Tuning a helical minibinder against a phBC6A51-type homeodomain protein

The target is a homeodomain phBC6A51-type domain-containing protein from Pseudomonadota, and the sequence here may be just one domain of it. The site is largely helical, with exposed hydrophobic side chains bordered by charged and polar ones.

Target sequence: MSDAIHRQGSVHSSDDRRIAAIQFVLLGSMRRTAEATGIPVRTLYDWQKTDWWETLVAQVRTEMEGEIDATLSKMIQLALAATMDRLENGDYVVTAKGEIVRKPVSARDVMAILAMAIDKRQVLRDAMATVPQQRLGNLADRLRELGEHKRNATSPV

Starting binder, 63 residues in three helices: SRRERILRRLGKNSERGLERILIRRLRRIFLPDGNTQPRRVFRIAADLVRENRKEIFESVVFS

This is the structural model for those sequences.
Amino acid sequence: MSDAIHRQGSVHSSDDRRIAAIQFVLLGSMRRTAEATGIPVRTLYDWQKTDWWETLVAQVRTEMEGEIDATLSKMIQLALAATMDRLENGDYVVTAKGEIVRKPVSARDVMAILAMAIDKRQVLRDAMATVPQQRLGNLADRLRELGEHKRNATSPV
Amino acid sequence: SRRERILRRLGKNSERGLERILIRRLRRIFLPDGNTQPRRVFRIAADLVRENRKEIFESVVFS
Repeated sequence: MSDAIHRQGSVHSSDDRRIAAIQFVLLGSMRRTAEATGIPVRTLYDWQKTDWWETLVAQVRTEMEGEIDATLSKMIQLALAATMDRLENGDYVVTAKGEIVRKPVSARDVMAILAMAIDKRQVLRDAMATVPQQRLGNLADRLRELGEHKRNATSPV
Repeated sequence: SRRERILRRLGKNSERGLERILIRRLRRIFLPDGNTQPRRVFRIAADLVRENRKEIFESVVFS
């Protein structure tokens, strides 16, 4: 059988290849990927030898890590909002009857939140002290725009 | 549409498979000592993944 007759490079579309890469990342097995996609396992092993397959698998994994980062960012947003709500409107307490009521955040908890916020603000300010001057200039411009202050005598640079 | 055909070929098992992998990754992030006892923070993260499973899956598929 001539190789020219069997060399149809477009047998599997780019969608087919991406779907296979996704299934491989999800299932962890070329055999399971073949079962899920209908692509022969030998074809998948041949693809495994290519640079484009390795790149595609890495892209899928990077996109999955991006979704983890987005989830963590959402959690931070929700936790900050919940902290502000409890500071403003009181904490939640379960009564002896099993009812949920709100009461002021204790002085101890207020001081713990204050101490932590001061510490983290100082860490951020220390990290900003090592930021290259060009970045500080851009930040200063951004803050000036928000505050509508006249430009400071120190230009960004 | 092409988008619908791709999602159909992957199927709901793939969507749930991604959910499980992301939740497992979050568990390792929040519970690195191998402690399998659920923690409230990990549970919140897992619930966020479950609540947004479809949108997360489509983002990974079509990015």

All structures and binding effects below are computational estimates, and it would take experiments to confirm them.

At the start, binder helix 1 lies against target Asp15, Asp16, Ile19, Ile22 and Gln23. Helix 2 covers target Leu26, Met64, Ile68 and Leu72, while helix 3 meets target residues including Glu67, Thr71, Met75 and Leu78. Each design is made from, and compared with, the best so far, called the working design.

The first design carries V60L and ranks worse. Binder Val60, in helix 3, rests on target Met64 and has a backbone hydrogen bond with target Arg18. Leucine keeps both and also reaches target Glu63, so the contacts do not explain the drop. Valine stays.

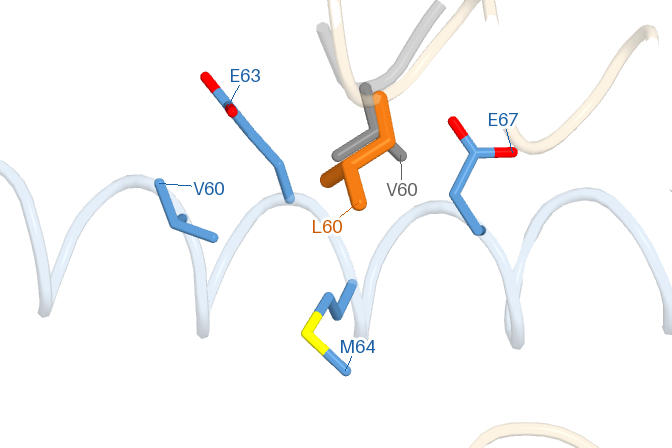
V60L beside target Glu63, Met64 and Glu67, with the old side chain in gray, the new one in orange and target residues in blue. In every panel, a dashed line is a polar contact in that particular model; some don't hold up in repeat predictions, and the text doesn't count them.

R9Y with V41W is strongly disfavored by the calculation. Binder Arg9 forms a salt bridge with target Asp16 and lies against Ile19, while binder Val41 only grazes target Met75. The variant cannot be placed reliably on the target. Losing the charge pair could be responsible, as could the bulk of tryptophan.

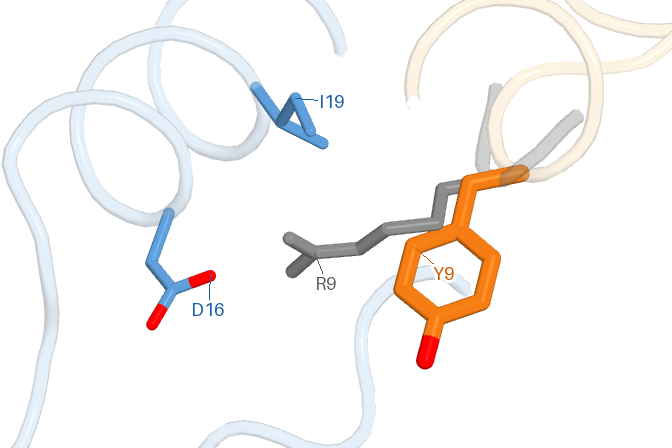
R9Y near target Asp16 and Ile19, with the variant overlaid on the working design's pose.

The design with L26G and I56V ranks far worse. Binder Leu26 ordinarily contacts target Ile68, and binder Ile56 contacts target Glu67, but the variant has no dependable bound model. Both mutations remove nonpolar surface, and glycine may also loosen helix 2 by making the backbone more flexible.

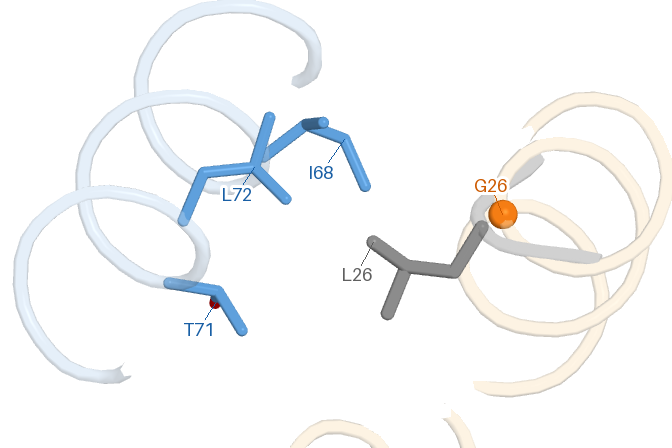
L26G superimposed on the working design's pose, with target Ile68, Thr71 and Leu72.

Combining L18R and A45S also ranks much worse. Binder Leu18 sits against target Leu26 and Met64, and binder Ala45 against target Met75. The new complex is too uncertain to read, but putting a charge and a hydroxyl against nonpolar surfaces probably takes them out of water without supplying polar partners.

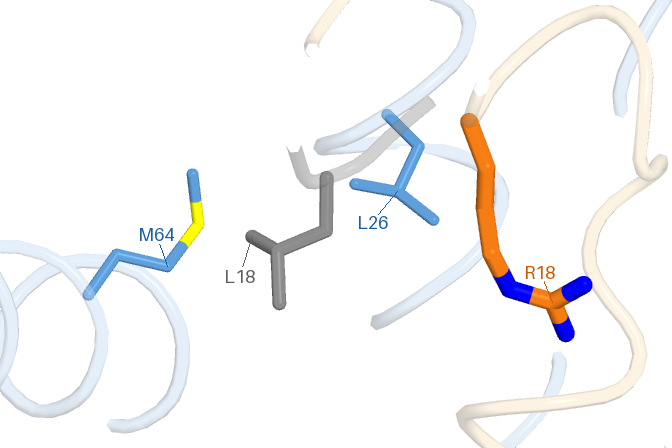
L18R with target Leu26 and Met64, shown in the working design's pose.

Next come L10F and I21T, which the calculation heavily disfavors. Binder Phe10 touches the same target residues as leucine did: Ile19, Ile22 and Gln23. Binder Thr21 keeps isoleucine's contact with target Met64 but loses target Leu26. Either the reduced hydrophobic coverage or an awkward fit of the ring could account for the result.

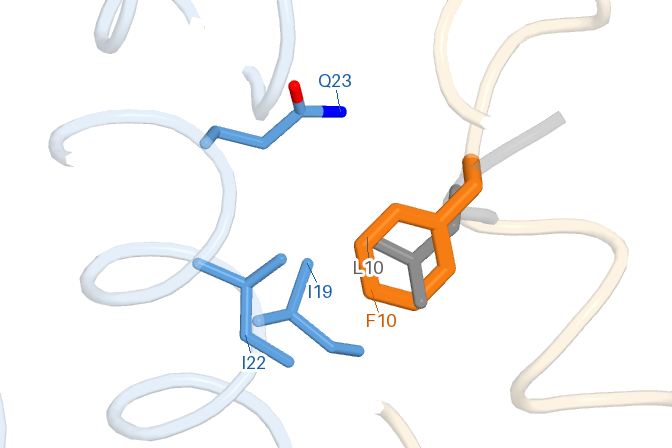
L10F beside target Ile19, Ile22 and Gln23.

A45V together with V60I ranks far worse. In the working design, binder Ala45 meets target Met75 and binder Val60 meets target Met64. Enlarging both leaves no trustworthy binding arrangement. Taken with V60L, this suggests that helix 3 has little spare room at these spots, although neither mutation is tested alone.

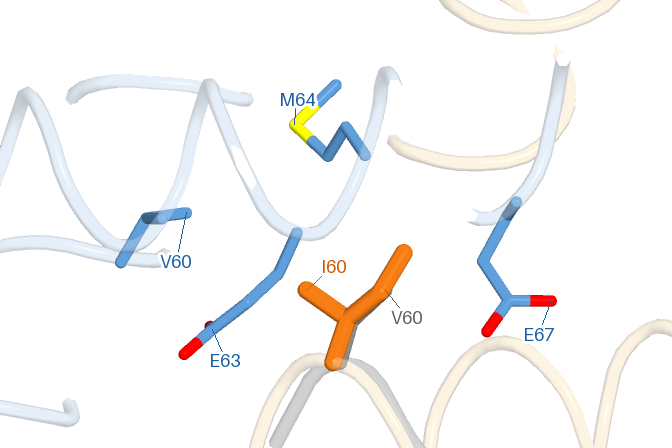
V60I placed in the working design's pose, near target Glu63, Met64 and Glu67.

G17I is favored by the calculation. Binder Gly17, in helix 2, hardly reaches target Leu26, whereas isoleucine packs against it. The likely benefit is a nonpolar side chain covering exposed hydrophobic surface, and replacing glycine may steady the helix too. This becomes the working design.

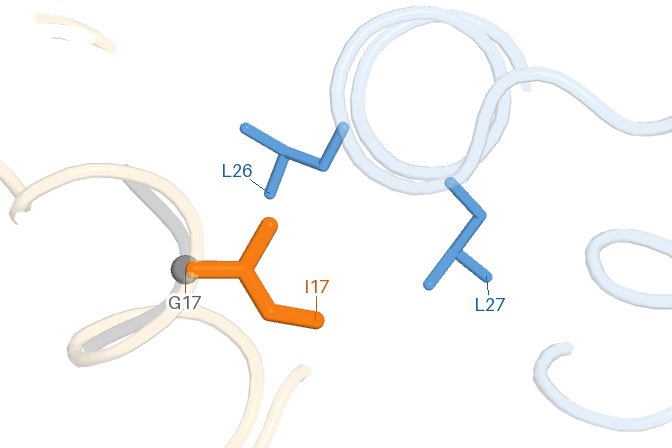
G17I beside target Leu26 and Leu27.

With T36R and I44D, the design ranks better. Neither threonine nor arginine at binder position 36 has a consistent target partner here. Binder Ile44 contacts target Met75, and aspartate gives that up without a steady replacement. The contacts leave the gain unexplained, and both helix 3 mutations are carried forward.

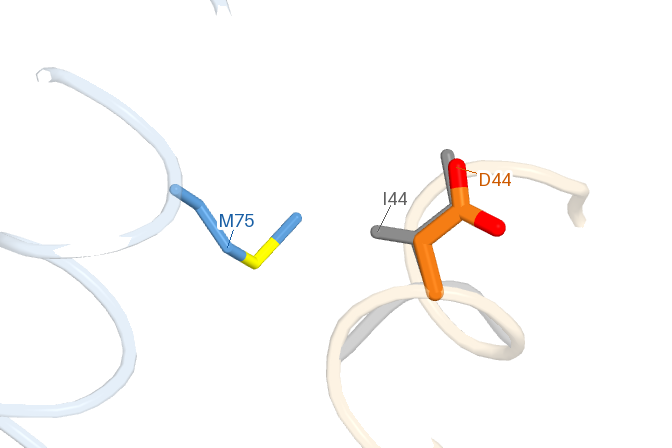
I44D near target Met75.

R2H plus L10D ranks much worse. Binder Arg2 pairs with target Asp15, while binder Leu10 lies on target Ile19, Ile22 and Gln23, with a backbone hydrogen bond to the last. No reliable complex emerges for the variant. Aspartate is plausibly a poor match for that mostly nonpolar patch, and histidine, usually neutral, is unlikely to preserve the salt bridge.

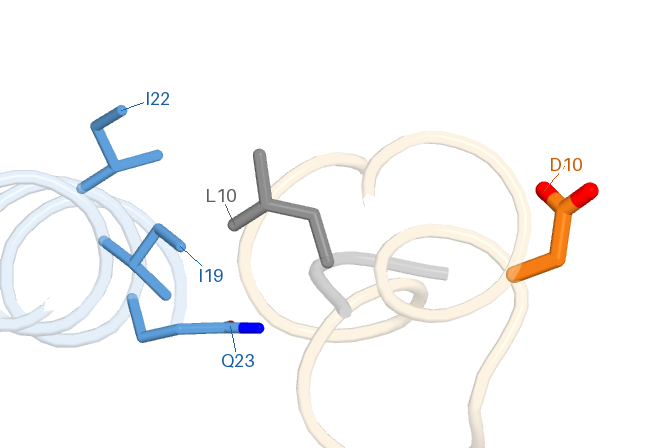
L10D overlaid on the working design's pose, with target Ile19, Ile22 and Gln23.

The pair I6S and I56R is sharply disfavored. Binder Ile6 contacts target Asp15 and Ile19, and binder Ile56 contacts target Glu67. Arginine near glutamate may look attractive, but the variant's placement is too doubtful to establish a salt bridge. Both isoleucines may supply packing that polar replacements cannot reproduce.

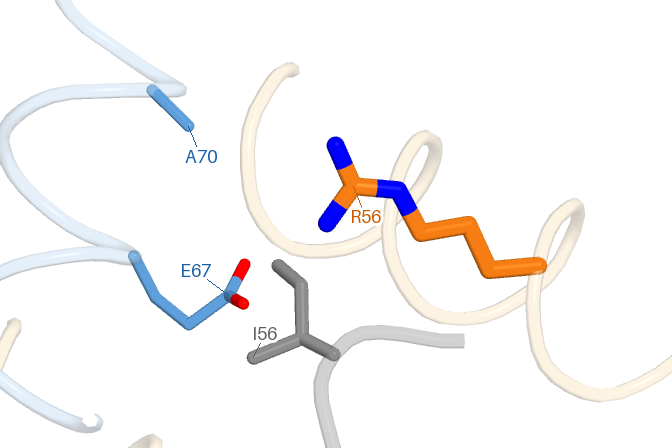
I56R near target Glu67 and Ala70, drawn in the working design's pose.

Q37G with P38S ranks far better. Binder Gln37 and Pro38, near the beginning of helix 3, have no persistent target contacts. Their replacements make only light ones, Gly37 with target Ala112, Ile113 and Met116, and Ser38 with target Met116 and Lys120. Elsewhere, binder Leu22 gains target Thr71, and binder Asp33 gains a salt bridge to target Lys120, though it also approaches the like-charged Asp119.

Removing a rigid proline and a long side chain may let this region settle against the target, but the credit cannot be divided. Both mutations join the working design, in which binder Arg36 now pairs with target Asp109, and binder Asp44 with target Arg86.

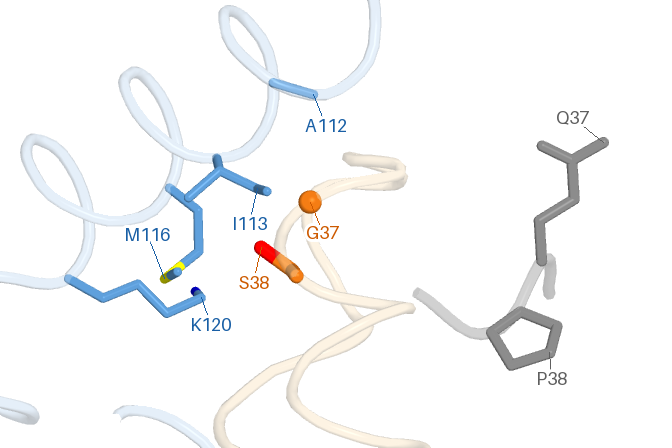
Q37G and P38S with target Ala112, Ile113, Met116 and Lys120, the previous binder overlaid on the new pose.

S14L and R36Y together are strongly disfavored. Binder position 14 trades its hydrogen bond to target Gln23 for packing against Gln23 and Leu26. Binder Arg36 bridges to target Asp109 and lies against Ala112 and the like-charged Arg108, of which tyrosine retains only Ala112. The salt bridges from binder Arg25 to target Asp69 and binder Asp33 to target Lys120 also disappear, as does the hydrogen bond from binder Asn35 to the backbone of target Ala112. The added packing apparently cannot make up for these polar losses.

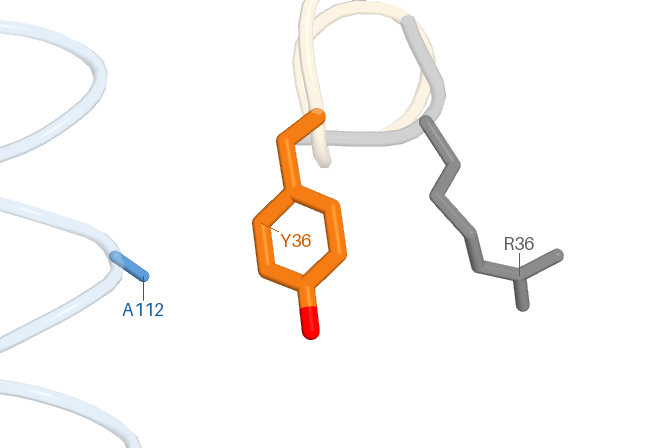
R36Y beside target Ala112, with the previous binder superimposed on the new pose.

The design carrying L26W and R36H ranks far worse. Binder Leu26 now rests on target Leu72 and Ile76, and tryptophan shifts to Met75, Ile76 and Ala79. Binder His36 loses the bridge to target Asp109 and just brushes Ala112. Binder Phe30 gains target Met116, and binder Asp33 escapes target Asp119, but binder Arg25 loses its bridge to target Asp69 and binder Asn35 its hydrogen bond. Those polar losses may dominate, perhaps with the large ring displacing helix 2.

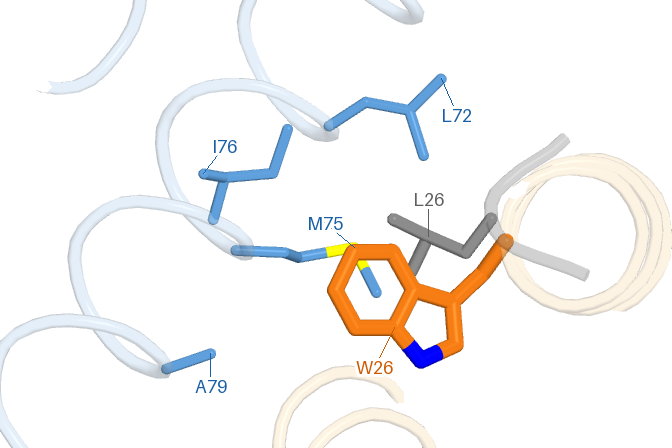
L26W among target Leu72, Met75, Ile76 and Ala79.

I21V with R36L ranks worse. Binder Ile21 by now only skims target Leu26, and valine has no steady contact. Binder Leu36 barely reaches target Ala112 and cannot pair with Asp109. Packing is also lost between binder Leu22 and target Thr71, and between binder Asn35 and target Ala112. Every design replacing Arg36 ranks lower, which suggests that its salt bridge matters, though each includes a second mutation.

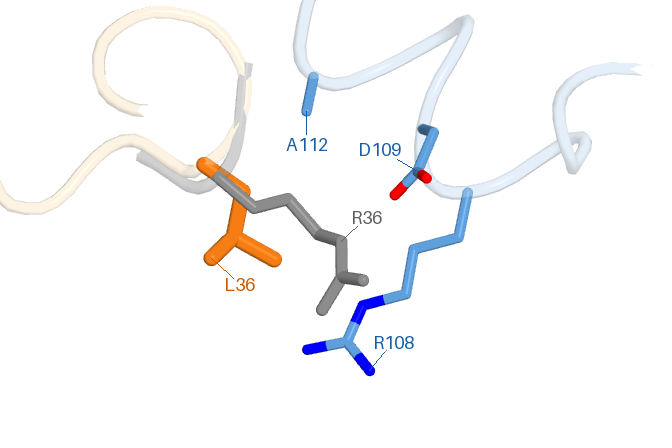
R36L near target Arg108, Asp109 and Ala112.

On its own, R25G is heavily disfavored by the calculation. Binder Arg25 bridges to target Glu65 and Asp69 while packing against Ile68 and Leu72, and glycine does none of this. Binder Leu18 gains target Leu26, but binder Asn35 loses target Ala112 and binder Val41 loses target Leu80. Arginine probably suits this spot because its long stem covers hydrophobic surface while its charged tip reaches the acidic rim. Glycine may weaken the helix as well.

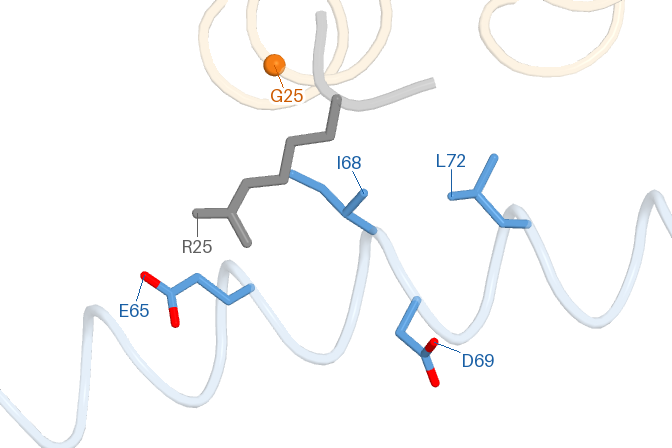
R25G with target Glu65, Ile68, Asp69 and Leu72.

R2Y leaves the ranking essentially unchanged. Binder Tyr2 replaces the salt bridge to target Asp15 with a hydrogen bond and packing, and binder Ile6 also picks up that aspartate. The exchange seems about even, so a positive charge does not appear essential here. The working design keeps Arg2.

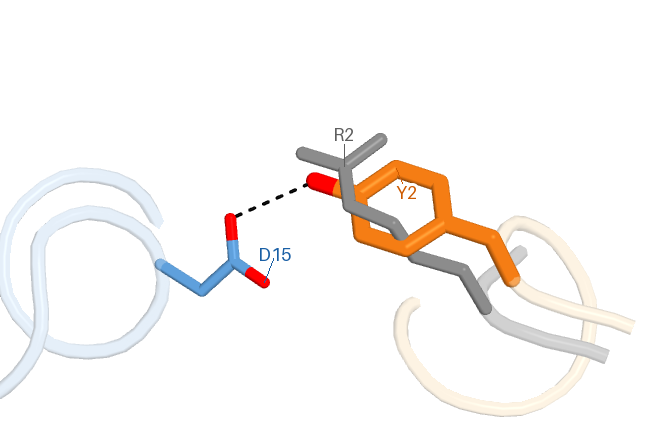
R2Y beside target Asp15.

The best design overall carries G17I, T36R, Q37G, P38S and I44D. It ranks far better than the start, and its interface is predicted with confidence.

Final sequence: SRRERILRRLGKNSERILERILIRRLRRIFLPDGNRGSRRVFRDAADLVRENRKEIFESVVFS

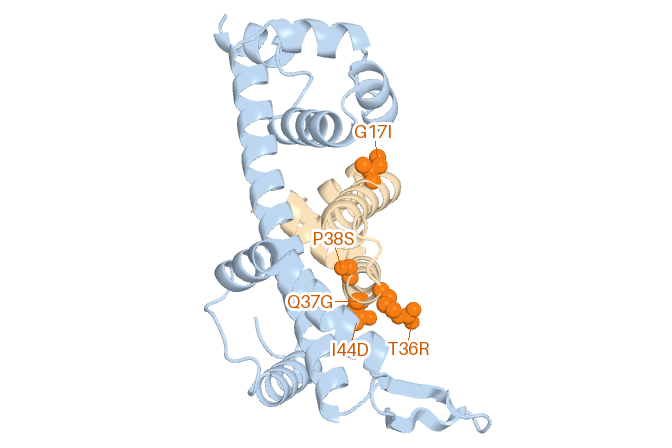
The whole final complex, with the target in pale blue, the binder in pale orange and side chains that differ from the start as orange spheres.

For this target, the predictions favor a fitted hydrophobic face edged with complementary polar groups. At one end, binder Ile6, Leu10 and Ile17 cover target Ile19, Ile22, Leu26 and Leu27, with Ile17 supported by a single mutation. In the middle, binder Leu18, Leu22, Leu26 and Phe30 cover target Ile68, Thr71, Leu72 and Ile76. Helix 3 adds a small Ala45 against target Met75, along with aliphatic Ile56 and Val60 against target Thr71 and Met64.

Among the polar positions, the clearest preference is for binder Arg25 facing target Glu65 and Asp69. Paired mutations give less direct support for binder Arg9 at target Asp16, binder Ser14 at target Gln23, binder Arg36 at target Asp109 and binder Asp44 at target Arg86. Glycine and serine are favored together at binder positions 37 and 38, while position 2 accepts arginine or tyrosine. The predictions argue against charges on the hydrophobic patches, glycine at helix 2 contact positions, and extra bulk where a side chain already fits.